Q: The target is 50S ribosomal protein L21 from Thermodesulfobium: MVYVLKIRGKEFLAAPGDKIKVPFIEGLSVGEKFVVENALVFDEEPEIRTSNVETLVEGSGKERTVIAFKYRPKKGYRNKKGNRQKFTLLRVSKI

The starting binder is an antibody Fv: VH: EVQLQQSGPELVKPGASVKISCKASGYTITRLYMNWVKQSHGKSLEWIGDIYAKKGKTSYNQKFKARATLTVDKSSSTAYMELRSLTSEDSAVYYCVKRVVSRQGAGIEYVWGTGTTVTVSS VL: DIVMTQSPASLAVSLGQRATISCRASKSVKLGNLYALHWYQQKPGQPPKLLIYLSKFLASGVPVRFSGSGSGTDFTLNIHPVEEEDVATYYCQHYENRRSTFGSGTKLEIK

Modelled complex:
């Protein structure tokens, strides 16, 4: 069984039990349930179905964008903080 | 890994029938949902129909419905396509095609059989 | 029945350039939040091989130089950069509700 999840305008392929890194979702705490609506469900049945898919919030964090590192040559070579994209970690339910 | 092995080439006369086999192998194959596709002269692809063995259900393209019969032998994991009343327009390569869903890495694939060339002699 | 209109019929592209192949459906192929439109590559003497499914997802083992886009009825397969191994015929397909139709194919050649 494989799901196609749409989260924050992006599509993710996930099987039950997978972890996925998605764009940051405000207002979620670790251990909280997050339901993805209208997911596509692919399994051994001929028909491709839609269903709501439950996930569990496992964390959040920030990533550094690579572009911010390469073009900061100043006298004294001080780096500014790079832009960091926030993310949320979701675990897809095994149900 | 799923593999679909088809029967060998067929040379037949107009008006005859042909029955093509497609044997599925792999860890995940316990029930067959199989599609059949015709390809004329390495160009046009036409869907013939599908069969879902678990519920004994078939679906056919109307172009083929009167002449095609899809069956499955679950014990051997083999699907069959029979095409009757052959004409020169039926000379083509015939494929079985199966959707495979990966449990790990969240992948979807469409596995095509090896192909069976049918030649209807004039 | 959905008719898949594919263009161009043939396309010659220099190595390293971009190839763009179009597919238009006679009506919407929407499936949930995605589109039930797939792209295949077929080399001579071989069965078709899945490249892109649901208009945009790469099949396993397909290089990232292949990409799919589009919505509603209009869809595009892009190949950039084009390499010698990409000489093939490309097909779009709609498959939904136990019915399937294919585009007529686009033959890609290297200039």
């Amino acid at each position: 069984m494989v799901y196609v999840l749409k989260i924050r305008g992006k599509e993710f392929l996930a099987a039950p039990g997978d972890k996925i890194k998605v764009p940051f979702i405000e207002g979620l705490s670790v251990g909280e349930k997050f339901v993805v609506e209208n997911a596509l469900v692919f399994d051994e049945e001929p028909e491709i179905r839609t269903s709501n898919v439950e996930t569990l919030v496992e964390g959040s964090g920030k990533e550094r964008t690579v572009i911010a590192f390469k073009y900061r040559p100043k006298k004294g070579y001080r780096n500014k903080k790079g832009n960091r994209q926030k993310f949320t970690l979701l675990r897809v339910s095994k149900i | 890994e799923v593999q679909l092995q088809q029967s060998g080439p067929e040379l037949v006369k107009p008006g005859a029938s042909v029955k093509i086999s497609c044997k599925a192998s792999g860890y995940t194959i316990t029930r067959l949902y199989m599609n059949w596709v015709k390809q004329s002269h390495g160009k046009s692809l036409e869907w013939i129909g599908d069969i879902y063995a678990k519920k004994g259900k078939t679906s056919y393209n109307q172009k083929f419905k009167a002449r095609a019969t899809l069956t499955v032998d679950k014990s051997s994991s083999t699907a069959y396509m029979e095409l009757r009343s052959l004409t020169s327009e039926d000379s083509a390569v015939y494929y079985c095609v199966k959707r495979v869903v990966s449990r790990q890495g969240a992948g979807i694939e469409y596995v095509w059989g090896t192909g069976t060339t049918v030649t209807v002699s004039s | 029945d959905i008719v898949m209109t594919q263009s161009p019929a043939s396309l010659a592209v220099s190595l390293g350039q971009r190839a763009t192949i179009s597919c238009r459906a006679s009506k919407s192929v929407k499936l949930g939040n995605l589109y039930a439109l797939h792209w295949y590559q077929q080399k001579p003497g071989q069965p078709p091989k899945l490249l892109i499914y649901l208009s945009k997802f790469l099949a396993s083992g397909v290089p990232v130089r292949f990409s799919g886009s589009g919505s509603g009825t209009d869809f595009t397969l892009n190949i950039h950069p084009v390499e010698e191994e990409d000489v093939a015929t490309y097909y779009c397909q709609h498959y939904e509700n136990r019915r399937s139709t294919f585009g007529s194919g686009t033959k890609l050649e290297i200039k």

Where do they meet?

A: Every structure and binding outcome here is computed, and none is measured. Binder residues carry a VH or VL prefix and are numbered sequentially along each chain; unprefixed residues are the target's. The Fv covers a largely hydrophobic strand surface, including V2, V4, L13, L40 and F42, and an acidic loop running through D43, E44, E45 and P46. Each mutant is compared with the incumbent, the best design so far.

Q: VH R103 only grazes A15. If VH R103Q were the only difference from the starting design, would binding remain the same?

A: Yes, it is predicted to, so the incumbent stays. Glutamine brushes M1, V2 and A15, apparently trading one marginal contribution for another.

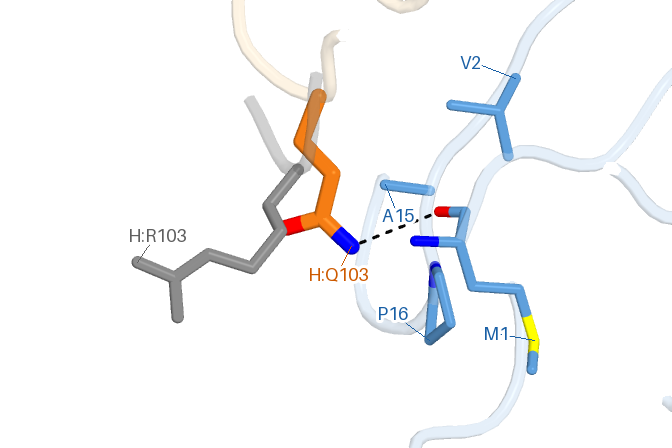
VH R103Q near M1, V2, A15 and P16, with the old side chain gray, the new one orange and target residues blue. Each close-up shows one of several predicted models, with close polar atoms joined by dashes; the discussion ignores those that don't recur across predictions.

Q: VH V101 rests against M1, V2, F42 and D43. Which binds more tightly, the VH V101F mutant or the incumbent?

A: Neither; they look equivalent in the predictions, and valine stays. The ring meets the same residues, so extra bulk seems to add little. Elsewhere, VH Y27 gains a hydrogen bond to E44, while VH K54 loses its salt bridge with E45.

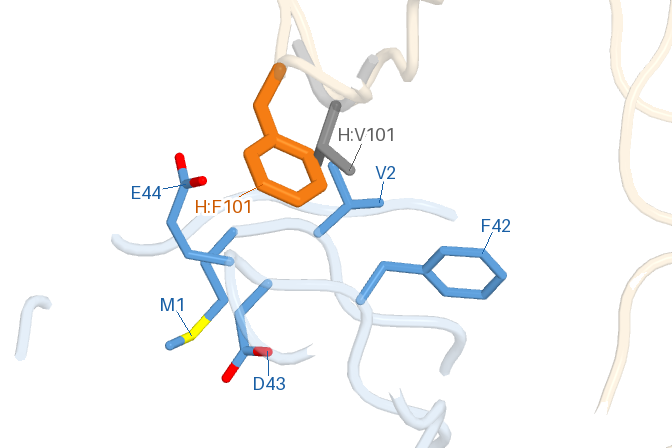
VH V101F with M1, V2, F42, D43 and E44.

Q: VH A106 lies against L13. Which direction does binding move with VH A106M?

A: Nowhere; predicted binding stays flat, and alanine remains. Methionine finds no stable contact, though a hydrogen bond from VH Y27 to E44 may compensate.

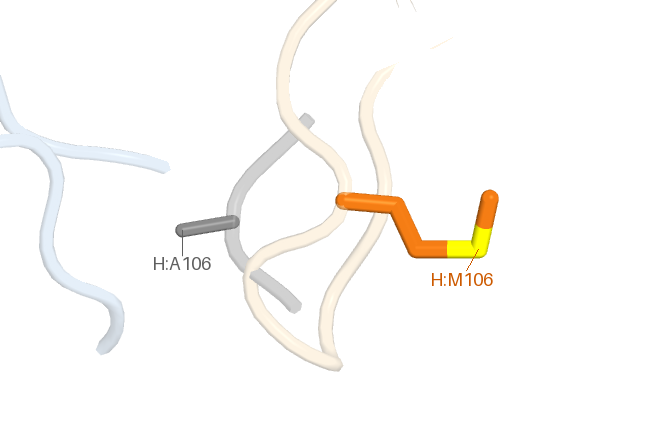
VH A106M, with the old binder laid onto the new pose.

Q: VH Y33 leans on P46. Is VH Y33V bad news for binding?

A: No, the prediction is neutral, and tyrosine stays. Valine still reaches P46, suggesting that this contact needs no ring. The VH K54 salt bridge to E45 drops out.

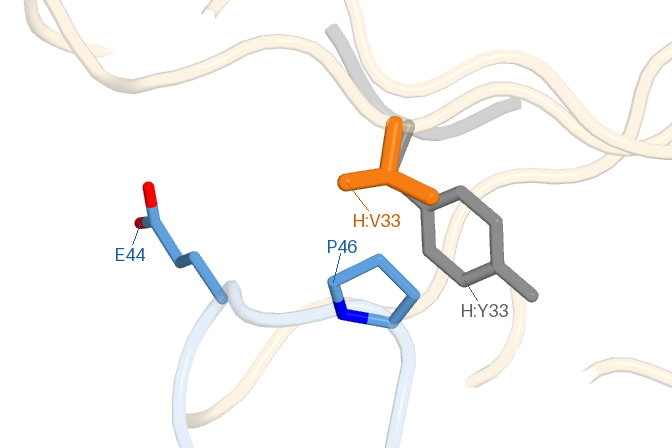
VH Y33V beside E44 and P46.

Q: VH G107 just brushes V2. With VH G107T as the only difference, would binding remain the same?

A: No, it is predicted to increase, and this mutant becomes the incumbent. Threonine itself still only skims V2, but VH R99 now meets F42 and VH A106 meets V2, while the VH K54 salt bridge is lost. The benefit may be indirect, with a branched residue steadying the loop where glycine leaves it flexible.

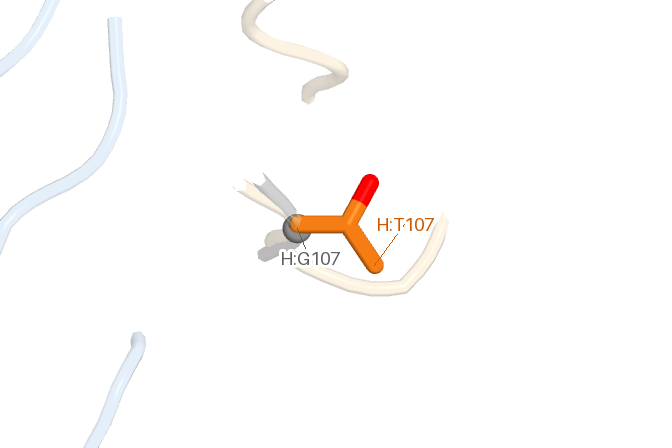
Close-up of VH G107T.

Q: VL N33, in CDR-L1, contacts K6. Compare the VL N33F mutant with the incumbent: which binds more tightly?

A: The mutant, by prediction, and it is carried forward. Phenylalanine spreads across V4, L5, K6, E11 and L40, probably burying nonpolar strand surface that the small, polar asparagine cannot cover. VH R103 also gains contact with P16, while VH R99 leaves F42 and VL L54 leaves L40.

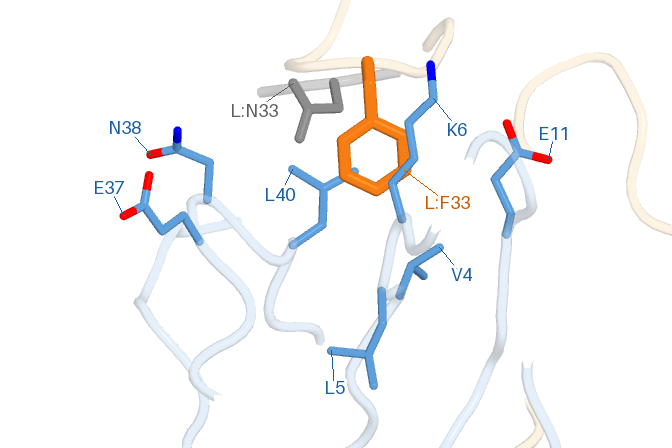
VL N33F among V4, L5, K6, E11 and L40.

Q: VH R31 grazes E44, VH Y52 lies against E45 and P46, and VH R103 contacts A15 and P16, hydrogen-bonding to the latter's backbone. Which way does binding move with VH R31N, VH Y52D and VH R103Q together?

A: Upward, as modelled, and all three join the incumbent. VH N31 rests on E44 and bonds to its backbone, VH Q103 retains A15, and VH R99 gains a hydrogen bond to the P46 backbone. VH D52 keeps P46 but puts negative charge near E45. The new backbone bonds may outweigh that repulsion, though no single mutation can take the credit.

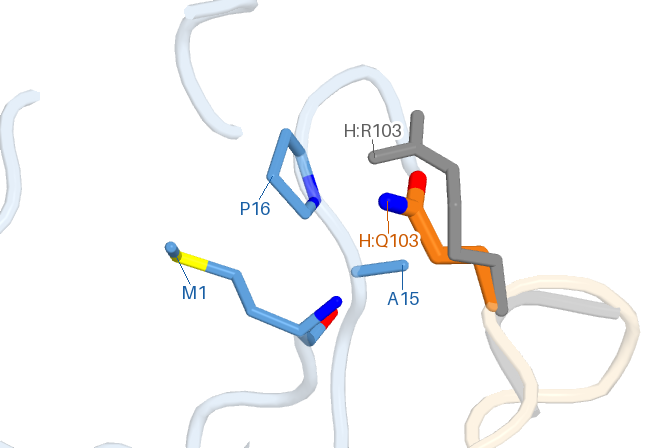
VH R103Q with M1, A15 and P16.

Q: VH D52 sits by E45 and P46, VH R99 bonds to the backbone of D43, E45 and P46, and VL F33 covers the strands. Is combining VH D52N, VH R99K and VL F33D bad news?

A: Yes, predicted binding suffers greatly, and the incumbent stands. VH N52 hydrogen-bonds to E45. VH K99 touches E44 and keeps the D43 and E45 bonds but misses P46, while VL D33 merely skims K6 and N38. VH N31 also releases E44, and the VH K54 salt bridge, present again in the incumbent, breaks. Lost hydrophobic cover and a looser hold on the loop are both plausible causes.

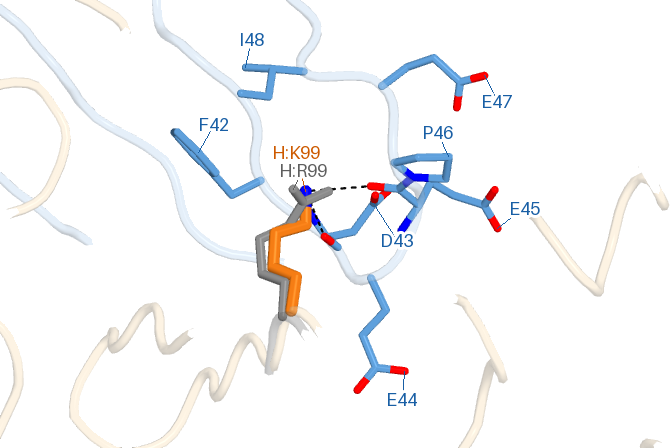
VH R99K beside the target stretch from F42 to I48.

Q: VL F57 lies against E11 and L13. If VL F57H were the only change, would binding remain the same?

A: Yes, in the prediction, so phenylalanine stays. Histidine keeps E11 and adds a hydrogen bond to it. That may offset losing L13, along with the contacts of VL F33 with L40 and VL L34 with V4.

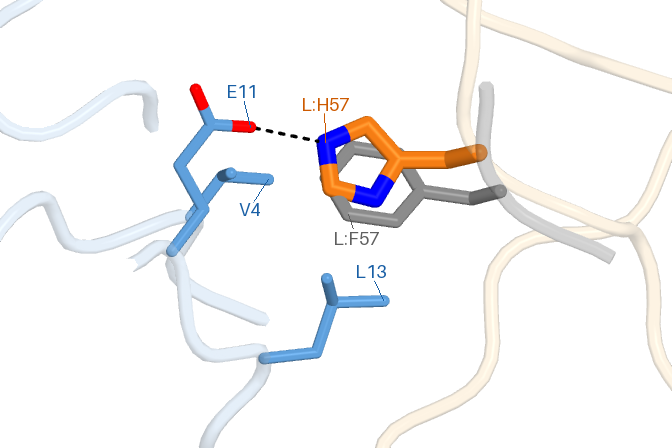
VL F57H with V4, E11 and L13.

Q: VH Y33 still rests on P46. Which binds more tightly, the VH Y33N mutant or the incumbent?

A: Neither is predicted to lead, so nothing changes. Asparagine bonds to the E44 backbone as VH N31 lets go, and VH K55 replaces VH K54 in the salt bridge to E45. VH R99 reaches F42, while VH D52 nears the like-charged E47. These exchanges seem to cancel.

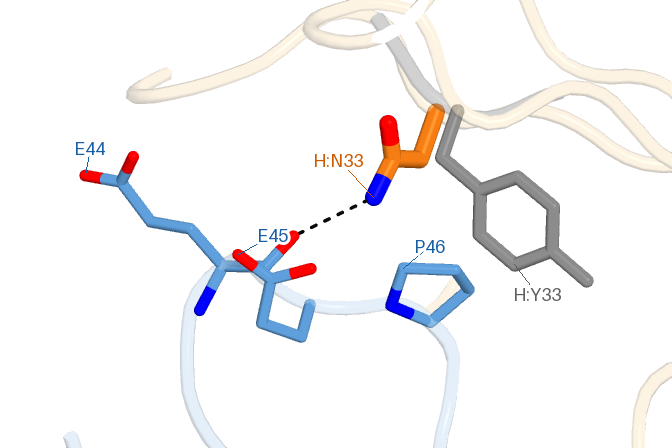
VH Y33N with E44, E45 and P46.

Q: VH I29 hardly reaches E44. Which direction does binding move with VH I29V?

A: Nowhere; computed binding is flat, and isoleucine stays. Valine has no lasting target contact, and VH N31 sits less snugly by E44. The position looks peripheral.

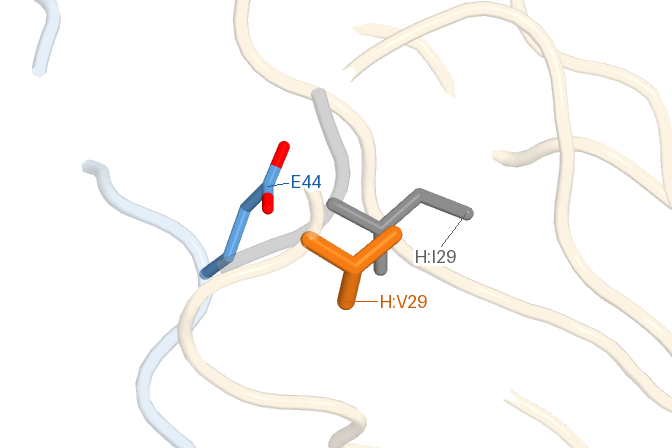
VH I29V near E44.

Q: VH R99 hydrogen-bonds to the backbone of D43, E45 and P46. Is VH R99S bad news for binding?

A: Yes, predicted binding falls sharply, so arginine stays. Serine only grazes E44, the backbone bonds vanish, and VH V101 loses D43. Arginine's long, positive side chain can donate hydrogen bonds along this acidic loop, and serine is probably too short to substitute.

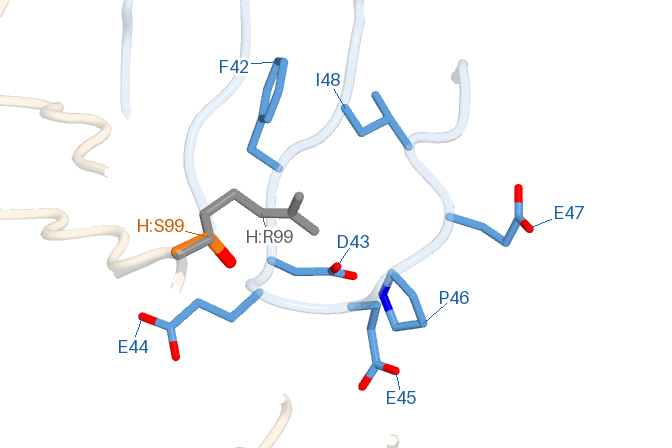
VH R99S beside target residues F42 through I48.

Q: VH T30 hydrogen-bonds to E44 through both its backbone and its side chain. Would binding remain the same with VH T30S alone?

A: Yes, it is expected to, and threonine is retained. Serine keeps only the backbone bond, and VH R99 loses its bond to P46. Neither lost bond appears essential.

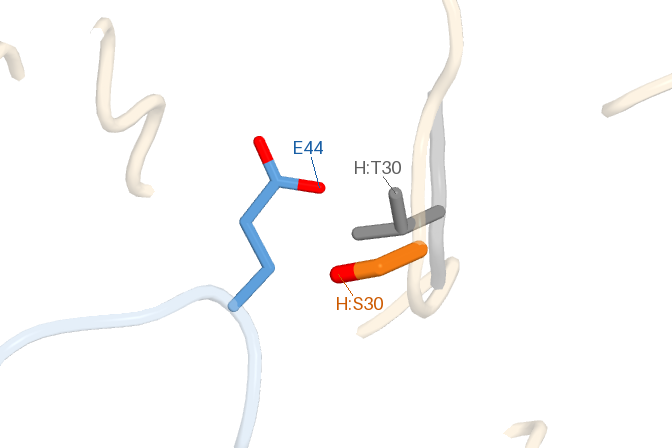
VH T30S next to E44.

Q: VH V101 contacts M1, V2, F42 and D43; VL L31 contacts L40 and I48; VL L34 contacts V4 and L40. Which binds more tightly, the incumbent or a mutant with VH V101S, VL L31H and VL L34Y?

A: The incumbent, by a wide predicted margin. VH S101 keeps M1 and V2 and bonds to the M1 backbone, but loses F42 and D43. VL H31 trades its nonpolar contacts for a bond to the I48 backbone, and VL Y34 adds E11. Meanwhile VL F33 loses V4 and E11, and VH A106 loses V2. The new hydrogen bonds probably cannot repay the lost packing, though the blame cannot be divided.

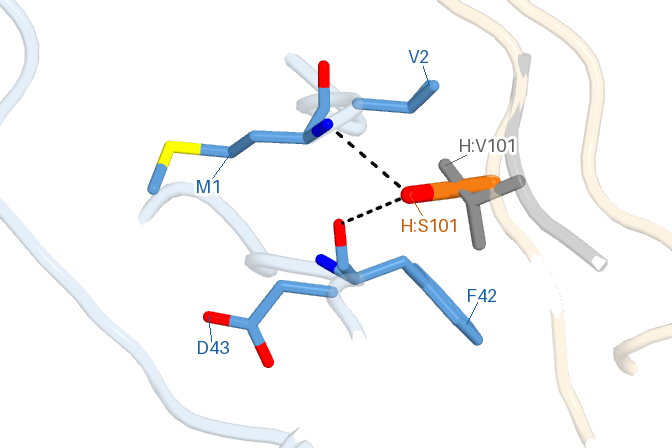
VH V101S with M1, V2, F42 and D43.

Q: VH D52 touches P46 near E45, VH S102 skims V2, and VL F33 spans V4, L5, K6, E11 and L40. Where does binding go with VH D52I, VH S102L and VL F33W?

A: Downward, in the prediction, so none is kept. VH I52 retains P46, and VH L102 still only skims V2. VL W33 gains a bond to the N38 backbone but gives up L40. Although VH R99 gains F42, the VH N31 bond to E44, the VH K54 salt bridge and the VH A106 contact with V2 all disappear. These scattered losses may outweigh any relief of repulsion near E45.

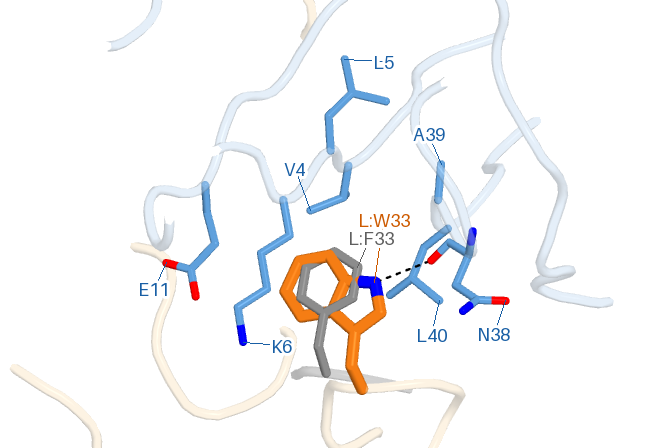
VL F33W among V4, L5, K6, E11, N38 and L40.

Q: VH S102 makes only glancing contact with V2. Is VH S102Y bad news?

A: No, it is neutral as modelled, and serine stays. Tyrosine engages V2 no better, so its ring seems to go unused. VH N31 gains a hydrogen bond to E45 without evident benefit.

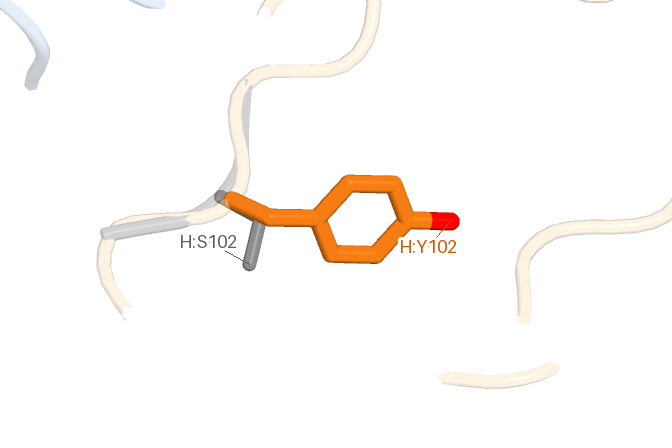
Close-up of VH S102Y.

Q: VH Q103 rests on A15. If VH Q103G were the only difference, would binding remain the same?

A: Yes, it is predicted to hold, and glutamine stays. Glycine lightly brushes M1, A15 and D18, so the side chain here apparently contributes little.

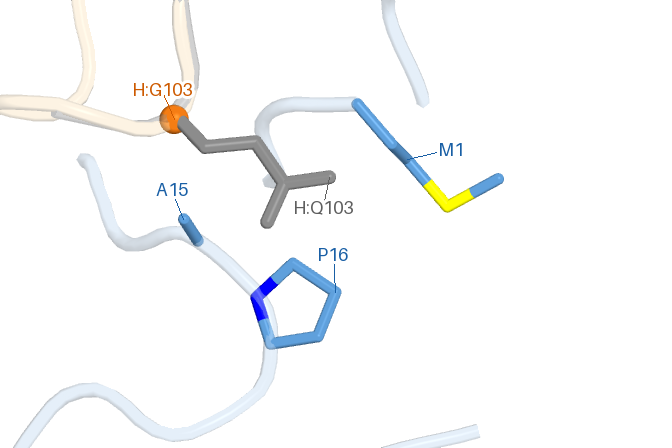
VH Q103G with M1, A15 and P16.

Q: VH I108 contacts V2 and F42, VL L54 contacts F42, and VL K56 forms a salt bridge with E11. Which binds more tightly, the incumbent or a mutant with VH I108N, VL L54W and VL K56T?

A: The incumbent is predicted to bind far more tightly. VH N108 keeps F42 but loses V2, VL W54 reaches V4 as well as F42, and VL T56 has no stable contact. VH N31 also releases E44, and VH R99 loses its P46 bond. The missing salt bridge, a polar group on hydrophobic surface and tryptophan's bulk could each contribute.

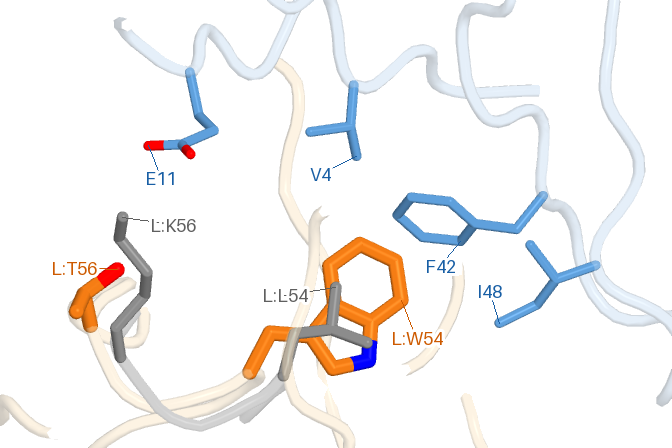
VL L54W and VL K56T with V4, E11, F42 and I48.

Q: Which design is best overall?

A: The one carrying VH R31N, VH Y52D, VH R103Q, VH G107T and VL N33F. It is predicted to bind far better than the start, with a confidently modelled interface. Its sequence is: VH: EVQLQQSGPELVKPGASVKISCKASGYTITNLYMNWVKQSHGKSLEWIGDIDAKKGKTSYNQKFKARATLTVDKSSSTAYMELRSLTSEDSAVYYCVKRVVSQQGATIEYVWGTGTTVTVSS VL: DIVMTQSPASLAVSLGQRATISCRASKSVKLGFLYALHWYQQKPGQPPKLLIYLSKFLASGVPVRFSGSGSGTDFTLNIHPVEEEDVATYYCQHYENRRSTFGSGTKLEIK

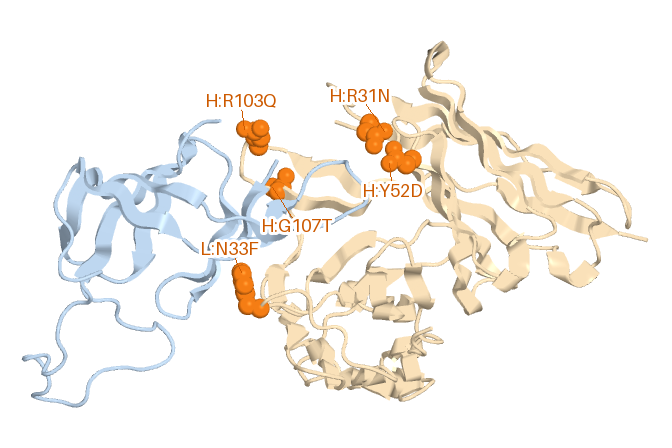
The whole final complex, with the target pale blue, the binder pale orange and side chains that differ from the start as orange spheres.

Q: What does this target want from a binder?

A: The predictions favor hydrogen bonds to the acidic loop's backbone and hydrophobic cover on the strands. Single mutations give the clearest evidence: arginine at VH 99 for the loop, phenylalanine at VL 33 for the surface around V4 and L40, and threonine over glycine at VH 107, perhaps to shape CDR-H3.

Less certainly, since the evidence comes from combined mutations, they favor nonpolar side chains at VH 101, VH 108, VL 31 and VL 34, lysine at VL 56 opposite E11, and asparagine at VH 31 against E44. VH 29, 30, 33, 102, 103 and 106 and VL 57 tolerate the single substitutions tried, without gain.

The predictions argue against cutting VH R99 down to a small residue, and caution against putting polar or charged groups in place of the hydrophobic ones covering V2, V4, L40 and F42. Extra bulk that reaches no new target surface brings no predicted benefit.